The target was an Hpt domain-containing protein from Halocynthiibacter, modelled with this sequence: MDPKHQAAHATLEAAIAKATHLPVLDALVVAQFVELLGEKRAVFLVSEFTSEIEALSTRLESVLHLNELTPMRGDLHQASGAAATFGLRRLRAIVLALEQDYHSQGTVCFVELAALLRGLMQISSLEFRAAASNSEN

The starting binder was a nanobody (VHH): QVQLVESGGGLVQPGGSLRLSCVDSRSISDVVSMNWYRQAPGKERELVAALWRETITIYADSVKGRFTISRDNAKNTVYLQMRDLKPEDTAVYYCNLKRRGSRSYTPWGQGTQVTVSS

In silico complex, binder last:
């Protein structure tokens, strides 16, 4: 029996709602990442990741049908892995929700999904920079 | 095309409160998502609060617990209630909305200036 089959009952909207209750950052992961690389390099890598999320968001805006998400799943998987590495906990949970084959209630609106990703990346980047500064002190 | 009008900004001392409004001439009962952004001089426009798909609220951690996004359909108005204001909140605040069935968010308006200074 495949454990993932049990998760197929969740809706995309429910998974996103649950994720918004998570902290923006995993404080321990952020501290470890900053300790390994130093503040400036860690912040730079997160800023480069912002460009990757912007590219994904732009692709989402052009999606008209659910079957157009299939070629994006590899990129979403890579983004969720990067988010985990940087300690971007809330963003990672949202990217995972988009990667999973959740059932959506009603018509999927990809403009709203794209705006969500952009907004969460902005929030994540700002909070990461603040935490990285405090971690070095 | 009809443009949203932001208002309610002003000069306030630290610790003070303001309520920003975003008014549309059309009914907002079909609005499914809404955002409040801010832009300080020399900085990029940043998301501070959102209502996503009618029910899910999202806040930047820097404003969480101090800012509240809400709506009043009878007045065709979206609000950002700001409490315990800090100098770091000084910016021009903008809103945009997305309606059910629309393929885009509304264009930016002129915004409303919030200045927090002692």
């Amino acid at each position: 029996m495949d454990p993932k089959h049990q998760a197929a009952h969740a809706t995309l909207e429910a998974a996103i709602a649950k994720a918004t209750h998570l902290p923006v950052l995993d404080a321990l992961v952020v501290a470890q990442f900053v300790e390994l690389l130093g503040e400036k390099r860690a912040v730079f890598l997160v800023s480069e990741f912002t460009s990757e999320i912007e590219a994904l968001s732009t692709r989402l805006e052009s999606v008209l049908h659910l079957n157009e998400l299939t070629p994006m799943r590899g990129d979403l998987h890579q983004a969720s892995g990067a988010a985990a590495t940087f300690g971007l906990r809330r963003l990672r949970a949202i990217v995972l929700a988009l990667e999973q084959d959740y059932h959506s209630q009603g018509t999927v609106c990809f403009v709203e999904l794209a705006a969500l990703l952009r907004g969460l990346m902005q929030i994540s980047s700002l909070e990461f920079r603040a935490a990285a500064s405090n971690s070095e002190n | 095309q009809v443009q949203l009008v932001e208002s309610g900004g002003g000069l306030v001392q630290p610790g003070g409160s303001l309520r920003l409004s975003c008014v549309d001439s059309r009914s907002i009962s079909d609005v499914v998502s809404m955002n409040w952004y801010r832009q300080a001089p020399g900085k990029e426009r940043e998301l501070v609060a959102a209502l996503w798909r009618e029910t899910i609220t999202i806040y930047a951690d820097s404003v969480k617990g101090r800012f509240t996004i809400s709506r009043d359909n009878a007045k065709n108005t979206v609000y950002l209630q700001m409490r315990d204001l800090k100098p770091e909140d000084t910016a021009v605040y903008y809103c945009n909305l997305k309606r059910r069935g629309s393929r885009s968010y509304t264009p930016w308006g002129q915004g409303t200036q919030v200045t927090v200074s002692s």

The site lay mainly on target helices spanning residues 9–21 and 111–129, together with Arg90 and the loop around Val24. Residues are numbered sequentially along each chain, without an antibody numbering scheme. All structures and binding outcomes were computed, and none was measured. Each variant was made from the best design so far, termed the parent sequence, and compared with it.

Variant p.Thr57Ala was predicted to lower affinity. The binder's Thr57, in CDR2, had only grazed target Thr20, and with alanine the complex could not be modelled reliably. So faint a contact did not explain the decline.

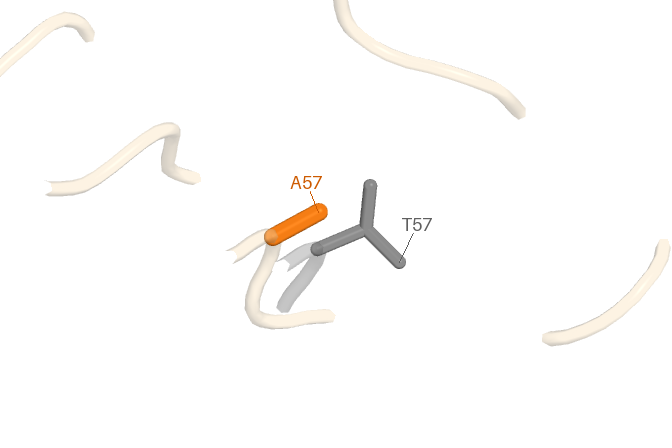
The p.Thr57Ala replacement, with old side chains gray, new ones orange and target residues blue throughout the close-ups, although none of the target lies near enough to appear here. Here and below, any dashes link polar atoms that lie close in one sampled model; the description keeps to bonds found in a majority of the models.

Predicted binding with p.Val32Ala worsened. This CDR1 valine had rested against target Glu112, whereas the variant had no dependable binding mode. Removing two methyl groups may have left too little side chain to cover the glutamate's aliphatic stem.

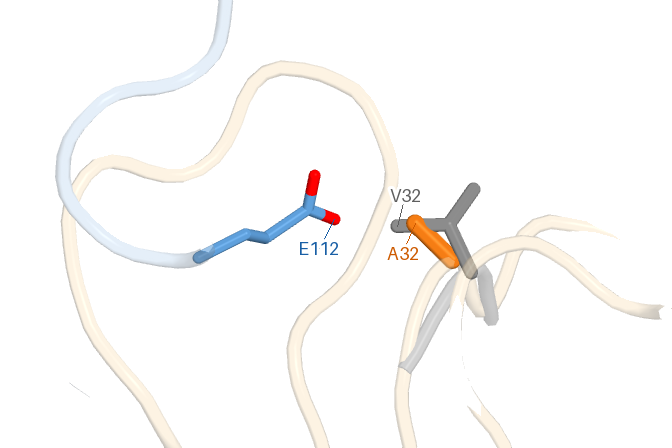
The p.Val32Ala replacement beside target Glu112, superimposed on the parent pose.

For p.Ser33Leu, the computed change in binding was a decrease. Ser33, also in CDR1, had lain just within reach of target Glu112. The leucine variant could not be placed with confidence, perhaps because a bulky nonpolar group was poorly accommodated beside that acid.

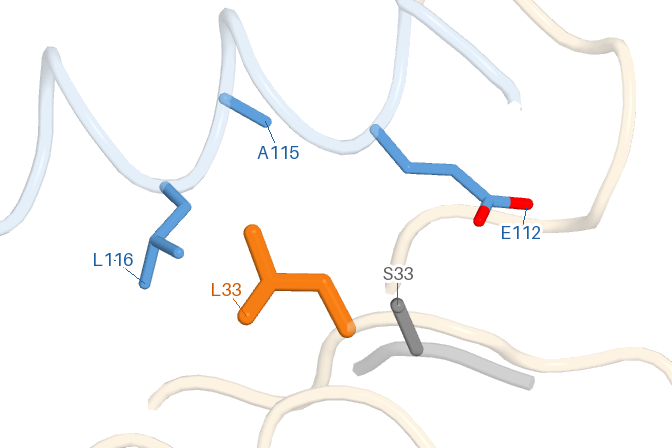
The p.Ser33Leu replacement with target Glu112, Ala115 and Leu116.

When p.Thr57Glu and p.Tyr59Val were combined in CDR2, predicted binding deteriorated. Thr57 had brushed target Thr20, and Tyr59 had made marginal contact with target Arg90 and Ile123. The variant's position was uncertain, and the effect of the added charge could not be separated from that of the lost ring.

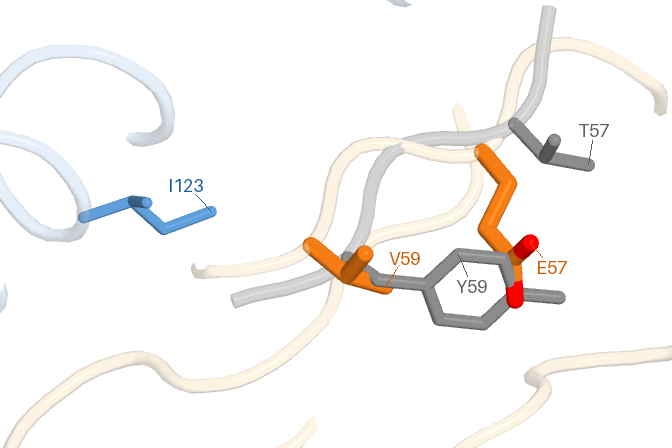
The p.Thr57Glu and p.Tyr59Val replacements near target Ile123.

Modelling p.Ser33Pro suggested poorer binding. The serine's light contact with target Glu112 again gave way to an unresolved interface. Proline restricts the backbone and, like leucine, lacks a hydroxyl, so both results were compatible with a preference for a small polar residue here.

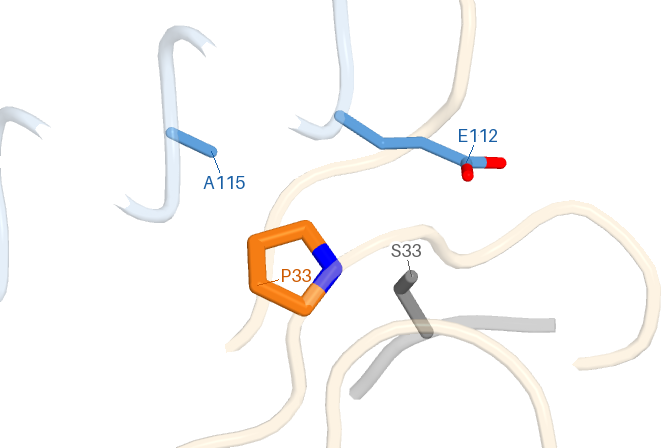
The p.Ser33Pro replacement with target Glu112 and Ala115.

Variant p.Tyr105Leu was classed as affinity-lowering in the prediction. In CDR3, Tyr105 had lain against target Val111 and Ala115, but leucine yielded no trustworthy arrangement. Hydrophobicity alone was apparently insufficient to replace the flat, hydroxyl-bearing ring on this helical surface.

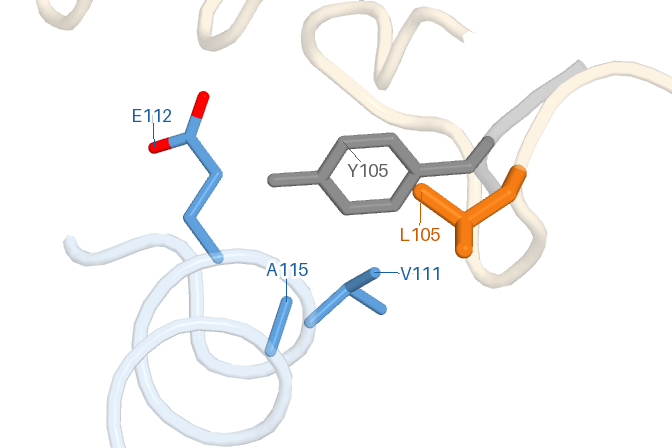
The p.Tyr105Leu replacement, overlaid on the parent pose, with target Val111, Glu112 and Ala115.

With p.Thr55Ser and p.Thr57Glu together, predicted binding improved greatly. Thr55 in CDR2 had made no persistent contact, while serine just reached target Glu13; Glu57 skimmed target Thr20 as threonine had. These minor contacts did not account for the gain, and neither replacement could be credited alone. Glu57 was evidently acceptable in this setting, which cast suspicion on Val59 in the earlier pair. This variant became the parent sequence.

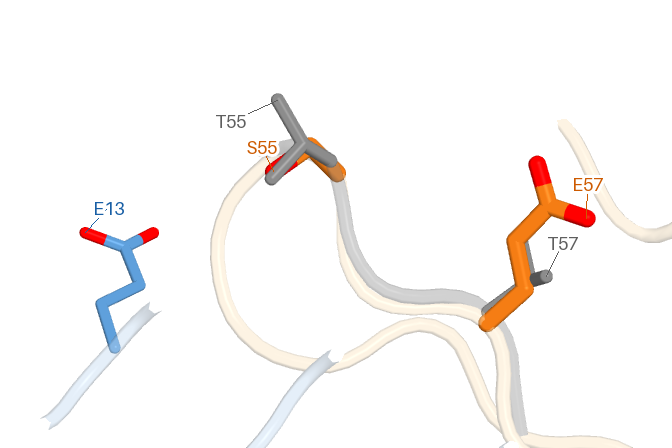
The p.Thr55Ser and p.Thr57Glu replacements near target Glu13.

The computed effect of p.Arg103Ser was an increase in binding. The CDR3 arginine had only fleetingly approached the target's Glu61 and Ser62, and serine made no lasting contact. No new interaction explained the gain, although a long, flexible cation that formed no firm salt bridge may have cost more than it contributed. Ser103 was carried forward.

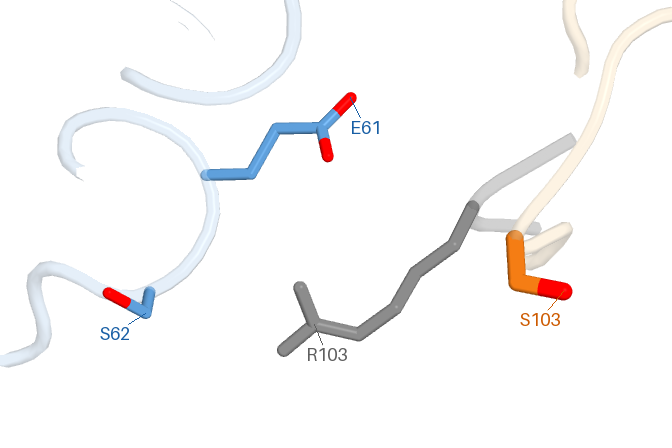
The p.Arg103Ser replacement with target Glu61 and Ser62.

For p.Tyr59Leu, the prediction was that binding improved. Both tyrosine and leucine hydrogen-bonded to target Arg90 through the binder's backbone, an interaction that needs no aromatic ring. Elsewhere, binder Tyr105 gained packing against target Arg118, while binder Val32 lost its contact with target Val111. The benefit may therefore have come from a small resettling of the interface. Leucine also branches further from the backbone than valine and might disturb the strand's surroundings less. Leu59 joined the parent sequence.

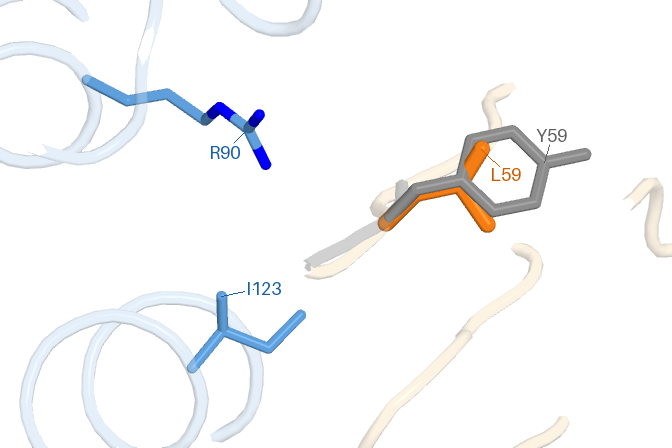
The p.Tyr59Leu replacement with target Arg90 and Ile123.

Modelling p.Arg100Val suggested essentially unchanged binding. Arg100 in CDR3 had formed a salt bridge with target Glu112, whereas valine merely grazed target Val111. The ion pair seemed dispensable, possibly because binder Arg53 could also pair with that glutamate. With no clear gain, the parent sequence was retained.

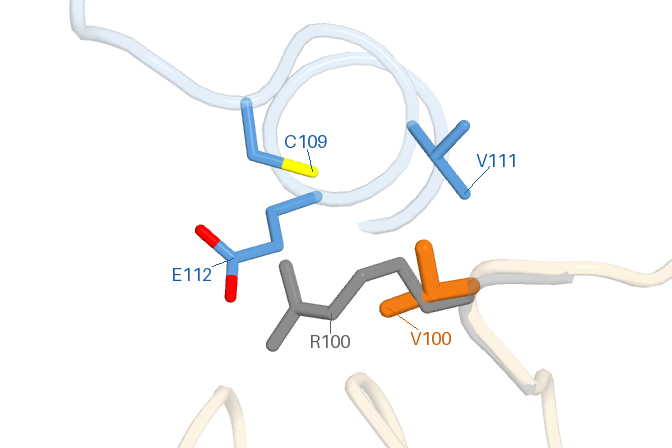
The p.Arg100Val replacement with target Cys109, Val111 and Glu112.

The variant carrying p.Trp52Phe and p.Tyr105Trp was predicted to lower affinity sharply. Trp52 in CDR2 had packed against target Ile16, Glu112 and Leu116 and hydrogen-bonded to the Glu112 backbone, while Tyr105 had leaned on target Arg118. No reliable complex emerged. Phenylalanine is smaller than tryptophan and lacks its NH donor, and tryptophan at 105 changes both ring size and polar group, so either could have been responsible.

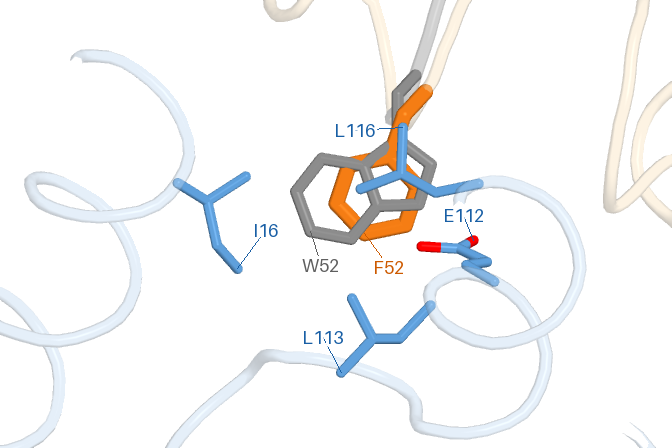
The p.Trp52Phe replacement with target Ile16, Glu112, Leu113 and Leu116.

Predicted binding with p.Arg99Ala held about steady. This CDR3 arginine had scarcely reached target Val111, and alanine made no stable contact. Binder Val32 regained packing on target Val111 and binder Arg100 gained packing on target Glu112, but binder Lys98 lost a salt bridge with target Glu61. These shifts may have offset one another, and the replacement was not kept.

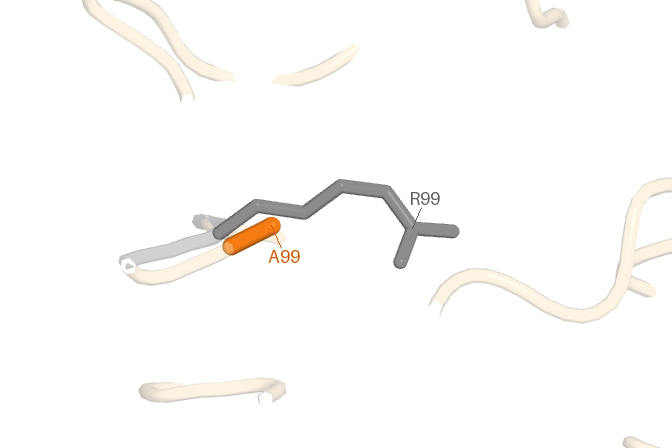
The p.Arg99Ala replacement, with no target residue close enough to be drawn.

For p.Glu57Tyr with p.Leu59Val, the computed change was a large decrease in binding. Glu57 had lightly met target Thr20, and the Leu59 backbone had bonded to target Arg90; the variant could not be positioned convincingly. Both variants containing Val59 had thus fared poorly, consistent with a beta-branched side chain being unsuitable there. Each also altered position 57, however, so valine was never tested in isolation.

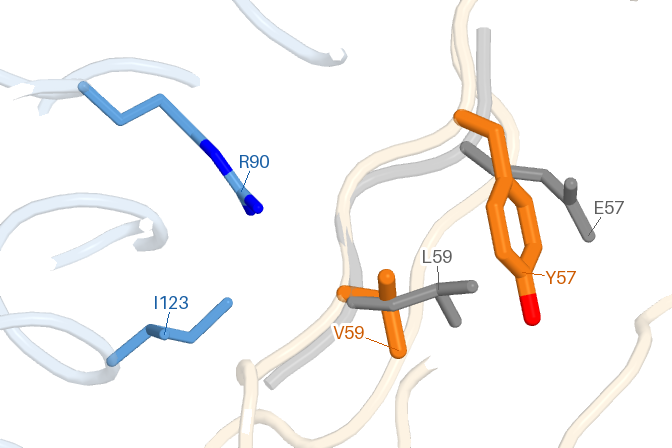
The p.Glu57Tyr and p.Leu59Val replacements with target Arg90 and Ile123.

With p.Trp52Phe and p.Ile58Tyr, predicted binding deteriorated markedly. In the parent sequence, Trp52 had supplied its hydrogen bond and packing around target Ile16, Glu112 and Leu116, and Ile58 in CDR2 had sat against target Ile123. The variant's binding mode was left undetermined. A second decline involving Phe52 supported a role for the indole, but a larger, more polar tyrosine could also have spoiled the aliphatic contact at 58.

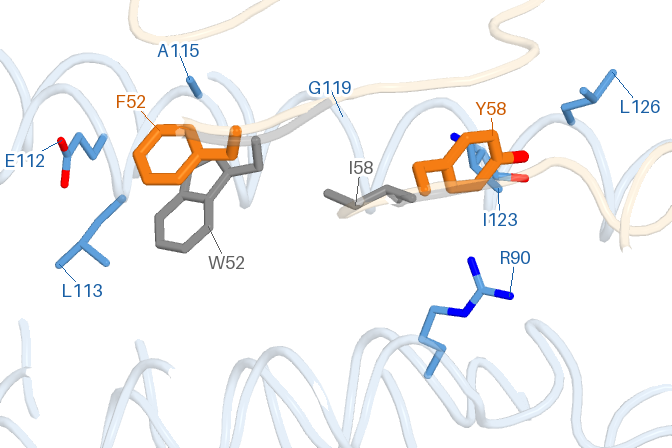
The p.Trp52Phe and p.Ile58Tyr replacements, superimposed on the parent pose, with target residues including Arg90, Glu112 and Ile123.

Modelling p.Tyr105Phe suggested much poorer binding. Tyr105 had packed against target Arg118, whereas phenylalanine kept no consistent contact with the target. Because only the hydroxyl was removed, this variant pointed to the phenol group itself, in keeping with the leucine and tryptophan variants. The hydroxyl may have helped orient the ring beside the arginine, although no hydrogen bond to the target was identified for it.

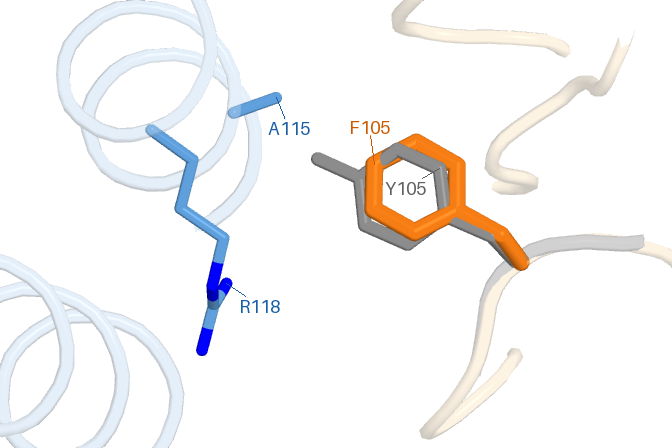
The p.Tyr105Phe replacement with target Ala115 and Arg118.

The best design overall carried p.Thr55Ser, p.Thr57Glu, p.Tyr59Leu and p.Arg103Ser. It was predicted to bind far better than the starting nanobody, with a confidently modelled interface, and had this sequence: QVQLVESGGGLVQPGGSLRLSCVDSRSISDVVSMNWYRQAPGKERELVAALWRESIEILADSVKGRFTISRDNAKNTVYLQMRDLKPEDTAVYYCNLKRRGSSSYTPWGQGTQVTVSS

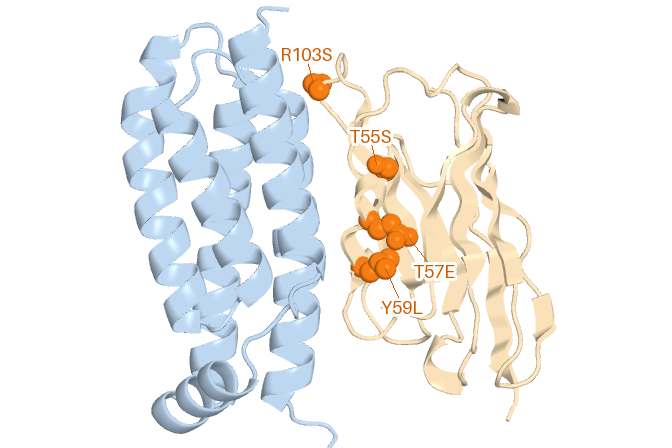
The final complex, with the target pale blue, the binder pale orange and side chains that differ from the start shown as orange spheres.

Taken together, the predictions favored a binder that covered the target's helices with nonpolar side chains and met the surrounding charges with polar ones. Trp52 offered a broad ring and a hydrogen-bond donor at target Ile16, Glu112 and Leu116, Val32 covered target Glu112, and Ile56 and Ile58 met target Ala17 and Ile123. Position 105 favored tyrosine specifically, against target Arg118. Among positions never varied, framework Tyr37, Glu46 and Leu47 engaged the target helix from Gly119 to Leu126, and framework Asp61 paired with target Arg90. Binder Arg53 and Lys98 supplied positive charge to target Glu13, Glu112 and Glu61.

At the margins, the models favored Ser55 and Glu57 as a pair, leucine at 59 with its backbone bond to target Arg90, and serine at 103, while the arginines at 99 and 100 were individually replaceable. They disfavored alanine at 32 or 57, leucine or proline at 33, and every alternative tried at 105. Phenylalanine at 52, tyrosine at 57 or 58 and valine at 59 also appeared best avoided, though that evidence came only from paired replacements.